Designing an antibody Fv against HspQ

The target is the bacterial heat shock protein HspQ: MMSEAKFTIGQIVYHQLFNYRGVIVDVDYKFLGSDEWYKHVARSRPPKDQPWYHVLVNNAVHQTYVAERNLACSEEQQQPIHHPLLNHYFKGMEKGCYQLKTQNN

The starting Fv, numbered sequentially along each chain: VH: EVQLAESGGGLVQPGGSLRLSCAASGFTLEDYNMHWVRQVTGNGLEWVSTILPLDITFYSDSVKGRFTVSRENAKNALFLQINGLRAGDTAVYYCARGIIGDELLEFLWGRGTLVTVSS VL: DIQMTQSPSSLSASLGDRVTITCRASQTSDNFVNWYQQKPGKAPKLLIYGKDFLAIGVPSRFSGSGSGTDFTLTISSLQPEDFATYYCQQEDLLTLMTFGQGTRLEIK

The two are predicted to dock like this:
């Protein structure tokens, strides 16, 4: 049984601990990293059985893997995200949400 | 244990080439941002190159066209091909891993490998 | 070109002193300013990330602050192991990683 995700791919979010904006590029419905990574970088022990998000960090070159409870909706959804990987995932922004590139299936 | 080990440095004449290697242990290198940073003796740190997931690469202006960063997933290793070497490229070269964390951002550094360019 | 200007270039201080090192970016930074400590013959070690968050294992006598273009590293009570060279670093889309010139902290 999968946990429902609060945020979607292309949504601009805000990291409540580190105070940065970002855009979601993928969703894991539970933590899929290693135990070593979790022990090292998830210091407050966010729940593993809730969604974790891959986020491109605004005005940076890195991306982060973030527990749902550490994210919020960005209040500045009109402001674009600047990231070198943005154009690998998205074709543009519509109504404050980034749209994935179209795939023919 | 998580470690980075650089190799491939040495003495080379101007215009020469070297291939620097960075072996990773304790993690899957292809999942991380990886960096090359150099330090000229008695001087500060200078960023050289970055490779992101999906093999997106970036280079400082001082090395563009001469240096190529790459990785080989089968070897879990990062490489820097350094061509057209000049005296100003003499430095200790470090590889570094950017840690992508929910509640931590960390850079893990190797011990460095010395490149000396002299005639 | 984005530049990080670090001051002072060198500093002499006694054990127990409060030490402040500053770093100025040529353009506004959005809080991705890091601080590193480097001892002779060793690789740099991350102290502060995101301007004011302590890295794991870093003593609480280290703190960072700043906004806009001006950033500081403070050591509240200098210990013998703190004599080293300190670097600020900014992550940015244009220059990716830019380091300050360094501050050498020496025993008075």

Every structure and binding outcome described here is a computational prediction, not a measurement.

What does the swap VH P53L, in CDR-H2, do to the starting design?

Result: The mutant ranks higher and becomes the working design. VH Pro53 has no stable contact with HspQ, whereas leucine reaches target Gln63. In CDR-H3, VH Leu104 also gains a backbone hydrogen bond with target Val41, so the benefit may not be purely local.

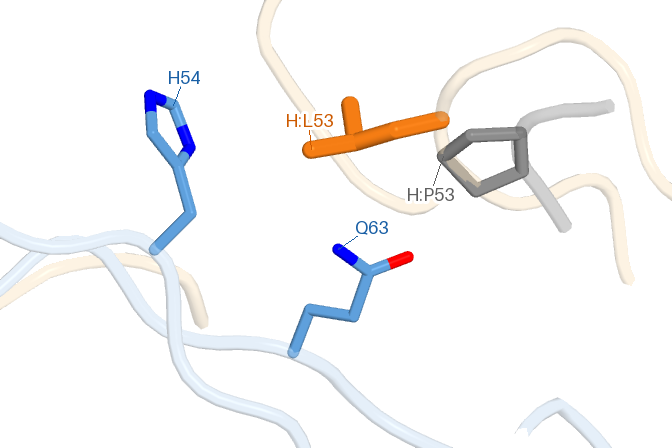
VH P53L near target His54 and Gln63, with the old side chain gray, the new one orange and target residues blue. Each close-up shows one of several predicted models, with close polar atoms joined by dashes; the description keeps to bonds found in a majority of the models.

What happens with VH L52I + G98F?

Result: This pair is expected to enhance affinity and is carried forward. VH Ile52 keeps leucine's contacts with target Val61 and Leu85 and adds Pro84. VH Phe98 lies against target His62, which glycine did not reach, and VH Asn33 gains a hydrogen bond to the target's Val61 backbone. Fuller packing plausibly helps, though neither swap can be credited alone.

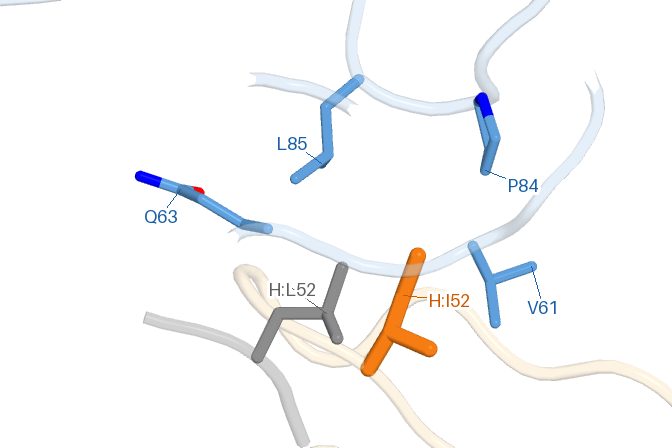
VH L52I beside target Val61, Gln63, Pro84 and Leu85.

How does VH I52L + VH L54G + VL F53H fare?

Result: It ranks far lower and is dropped. VH Leu52 loses target Val61, and glycine at VH 54 gives up the packing against target Leu85 and His88. VL His53 still meets target Leu17 and Phe18, but with a more polar ring. Poorer coverage of these nonpolar surfaces is a likely cost.

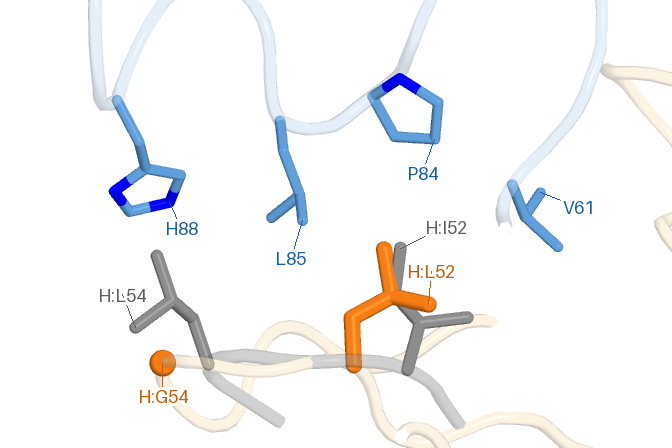
VH I52L + L54G with target Val61, Pro84, Leu85 and His88.

What about VL F53N + E91Y?

Result: These swaps are expected to reduce affinity and are not kept. VL Tyr91 rests against target Val61 and His62 but lacks glutamate's hydrogen bond to His62. The smaller VL Asn53 retains target Phe18 and loses Leu17. Either loss could outweigh the added packing.

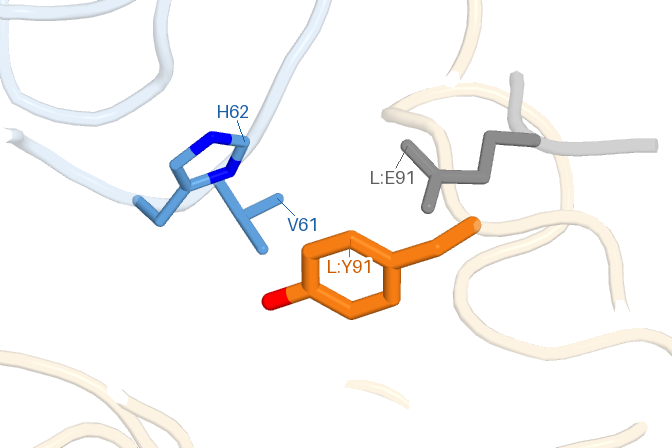
VL E91Y next to target Val61 and His62.

What is the effect of VH D102W + VL F32W + VL Y49S?

Result: The mutant ranks far below the working design. VH Asp102, in CDR-H3, hydrogen-bonds to target His15, Asn70 and the Ala67 backbone while nestling against Trp52 and Val66. Tryptophan touches a broad surface but makes none of those bonds. VL Trp32 gains target Phe18 and Tyr20, and VL 49 has no lasting contact either way. Extra bulk seems a poor substitute for the polar network.

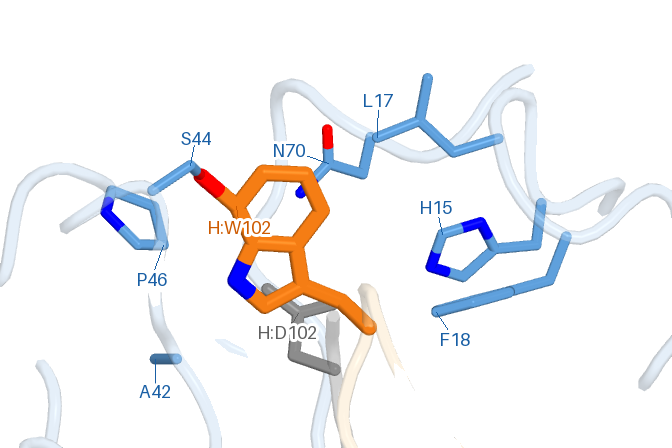
VH D102W among target His15, Leu17, Phe18, Ala42, Ser44, Pro46 and Asn70.

And VH D102E on its own?

Result: It ranks lower, so aspartate stays. Glutamate keeps the charge and the hydrogen bonds to target Ala67 and Asn70, and its backbone pairs with target Val41. However, the bonds to target His15 disappear, as does the one from the VH Ile100 backbone to target Thr64. The site appears sensitive to side-chain length even when charge is preserved.

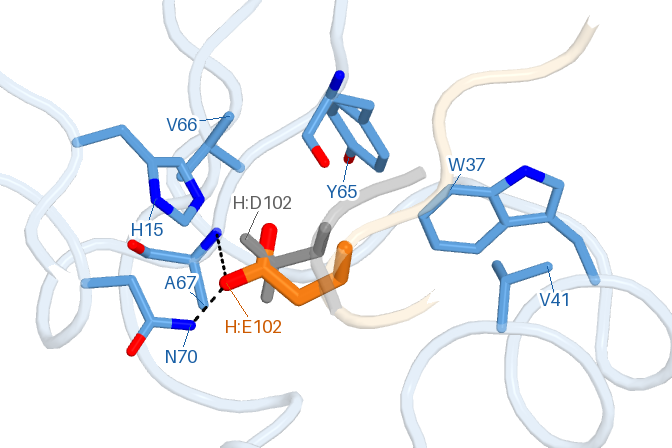
VH D102E with target His15, Trp37, Val41, Tyr65, Val66, Ala67 and Asn70.

Where does VH L53G + D102R rank?

Result: It ranks far lower and is set aside. VH Arg102 contacts only target Phe18, abandoning the whole aspartate network, and VH Gly53 merely grazes target Leu85, where leucine had packed. A long, positive side chain probably cannot use a site suited to a short hydrogen-bond acceptor.

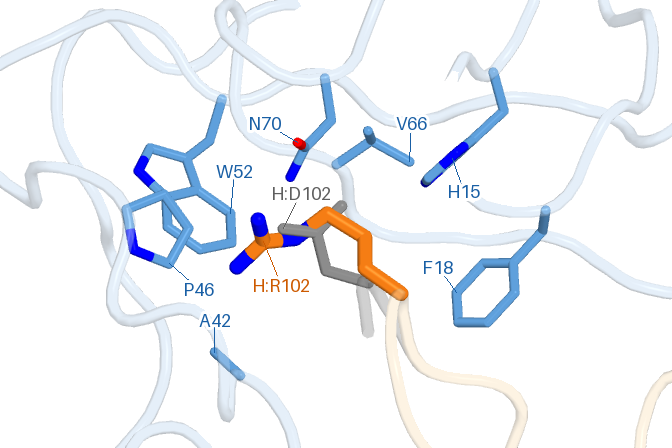
VH D102R with target His15, Phe18, Ala42, Pro46, Trp52, Val66 and Asn70.

What comes of VH D102R + L104V?

Result: The pair is expected to reduce affinity greatly and is not adopted. VH Arg102 again lacks aspartate's bonds and now only brushes target Phe18. VH Val104 touches target Trp37 and Val41 instead of His40 and Val41. Nearby, VH Phe98, Ile100 and Glu103 each lose a contact, suggesting a wider disturbance of CDR-H3.

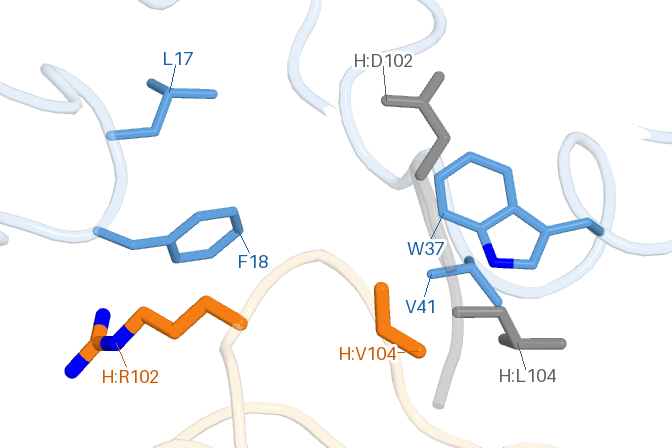
VH D102R + L104V near target Leu17, Phe18, Trp37 and Val41, with the old binder overlaid on the new pose.

How does the design respond to VH F58Y + D102L?

Result: This mutant ranks far lower, leaving the working design unchanged. VH Tyr58 contacts target Val61 and Pro84 just as phenylalanine does. VH Leu102, whose side chain cannot hydrogen-bond, leaves aspartate's partners for target Trp37 and Tyr65. The contacts point to VH 102, although the swaps are not separated.

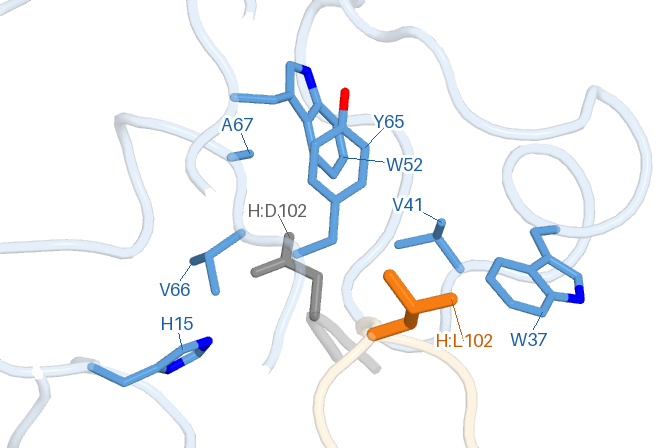
VH D102L with target His15, Trp37, Val41, Trp52, Tyr65, Val66 and Ala67.

What does VH I52S + VH L104R + VL L93Q do?

Result: It is expected to reduce affinity sharply and is discarded. VH Ser52 gives up nearly all of isoleucine's packing against target Val61, Pro84 and Leu85. VH Arg104 brings a positive charge close to target Arg43. VL Gln93 shifts from target Asn59 and Ala60 toward His83 and Pro84, bonding to the His83 backbone. Lost packing and charge repulsion may both contribute.

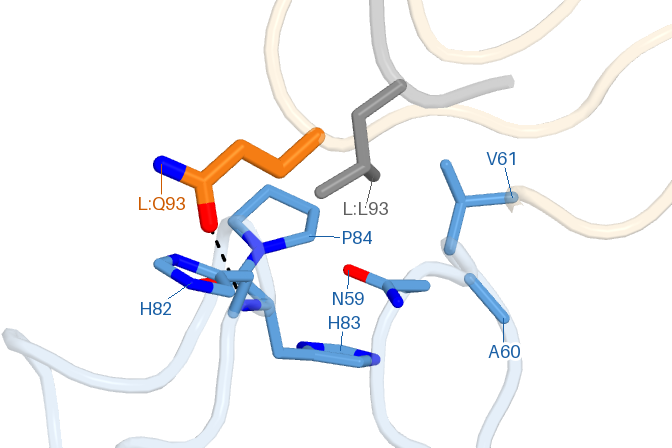
VL L93Q with target Asn59, Ala60, Val61, His82, His83 and Pro84.

How does VH N33R + VL I56R compare?

Result: It ranks far lower and is not kept. In the working design, VH Asn33 hydrogen-bonds to the target's Val61 backbone and VL Ile56 lightly touches target His40. The mutant cannot be placed reliably on HspQ, so there are no new contacts to explain the outcome.

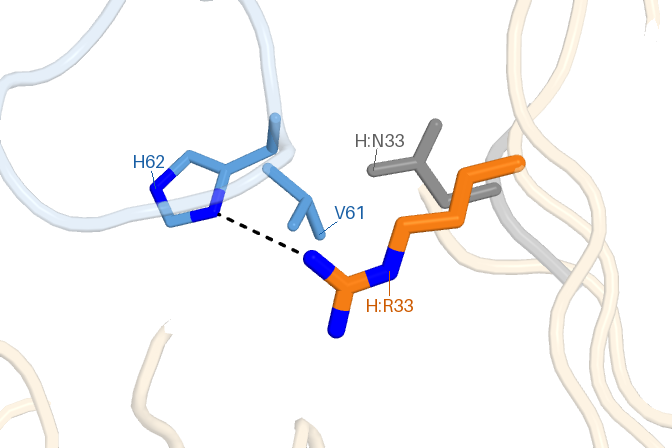
VH N33R near target Val61 and His62.

What follows from VH L53P + I100L + F107V?

Result: The mutant ranks higher and becomes the working design. VH Leu100 keeps the contact with target His62 and the backbone hydrogen bond to Thr64, while exchanging target Tyr20 for Phe18. VH 53 returns to proline and scarcely reaches target Leu85, and VH 107 has no persistent contact before or after. Leucine's shape may suit this aromatic surface, but some packing is lost elsewhere, including VH Phe98 against target His62, and the contacts do not fully explain the gain.

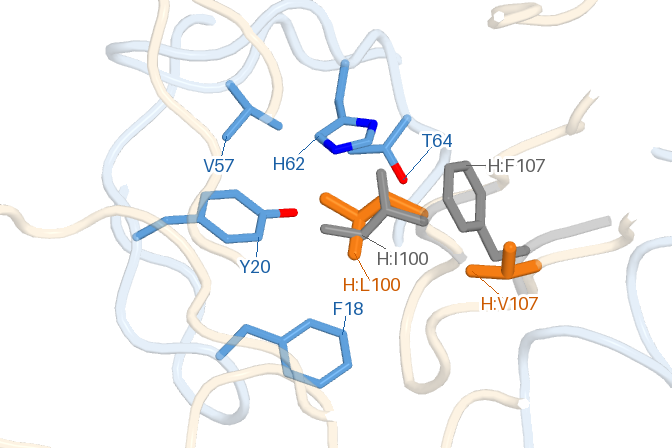
VH I100L + F107V with target Phe18, Tyr20, Val57, His62 and Thr64.

What happens with VL N31H, in CDR-L1?

Result: The ranking is essentially unchanged, and asparagine stays. Both residues lie against target Asn59 and hydrogen-bond to its backbone, so histidine appears to do the same job.

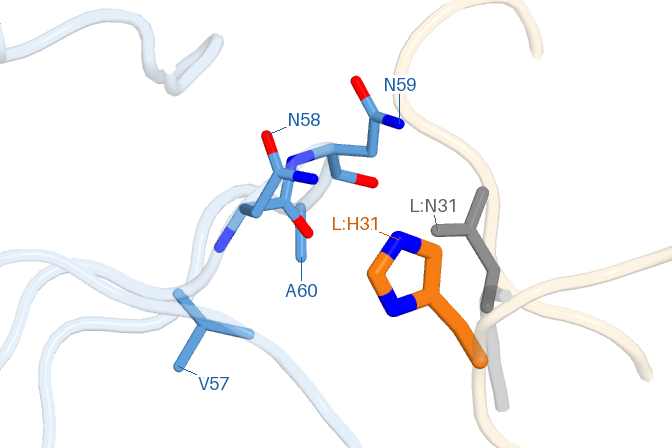
VL N31H beside target Val57, Asn58, Asn59 and Ala60.

What about VH Y32L + VH I52V + VL D92S?

Result: This mutant ranks about level with the working design and is not adopted. VH Leu32 loses tyrosine's faint contact with target Trp37, while VL Ser92 gains a faint one with target Asn59. VH Val52 keeps target Val61 but loses Pro84, which VH Ile56 picks up. These small changes may offset one another.

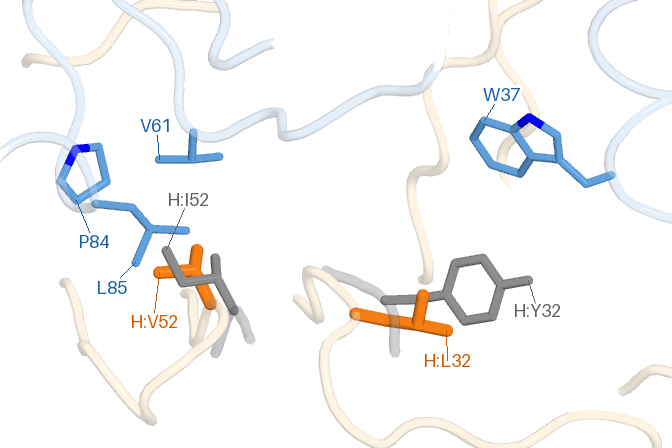
VH Y32L + I52V with target Trp37, Val61, Pro84 and Leu85.

How does VH D102L + VL D92H fare?

Result: The pair is expected to reduce affinity and is not kept. Here VH Leu102 stays in aspartate's site, retaining the backbone hydrogen bonds to target His15 and Val41 but losing the side-chain bonds to His15, Ala67 and Asn70. VH Glu103 also loses its bond to target Asn70, and VL His92 only skims target Asn59. Filling the site seems insufficient without its polar bonds.

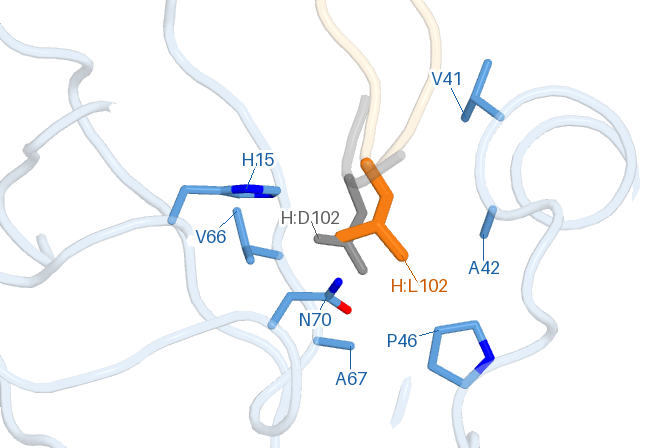
VH D102L among target His15, Val41, Ala42, Pro46, Val66, Ala67 and Asn70.

The best design overall differs from the start by VH L52I + G98F + I100L + F107V. It ranks far higher than the start, and its interface is predicted with confidence.

Its sequence: VH: EVQLAESGGGLVQPGGSLRLSCAASGFTLEDYNMHWVRQVTGNGLEWVSTIIPLDITFYSDSVKGRFTVSRENAKNALFLQINGLRAGDTAVYYCARFILGDELLEVLWGRGTLVTVSS VL: DIQMTQSPSSLSASLGDRVTITCRASQTSDNFVNWYQQKPGKAPKLLIYGKDFLAIGVPSRFSGSGSGTDFTLTISSLQPEDFATYYCQQEDLLTLMTFGQGTRLEIK

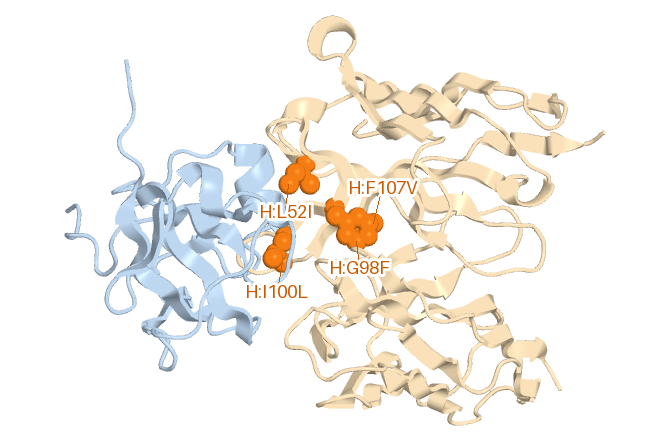
The final complex, with HspQ pale blue, the Fv pale orange and the side chains that differ from the start as orange spheres.

What does HspQ want from a binder?

The predictions favor an acidic CDR-H3 flanked by nonpolar packing. The clearest preference is aspartate at VH 102, bonded to target His15, Ala67 and Asn70. Every mutant replacing it ranks lower, though only glutamate is tested alone. VH Glu103, never varied, extends this network to target Arg43, Ser44 and Asn70. VH Asn33 and VL Glu91 supply hydrogen bonds at target Val61 and His62, and either asparagine or histidine serves at VL 31.

For packing, the favored design covers target Val61, Pro84 and Leu85 with hydrophobic VH Ile52, Leu54 and Phe58, and valine appears tolerable at VH 52. VH Leu100 and VL Phe53 meet target Phe18, while VH Leu104 rests against target Val41 and Arg43.

Mostly on the evidence of combined swaps, the predictions disfavor longer, nonpolar or positive side chains at VH 102, serine at VH 52, glycine at VH 54, polar replacements for VL Phe53, trading away the hydrogen bond of VL Glu91, and a positive charge beside target Arg43.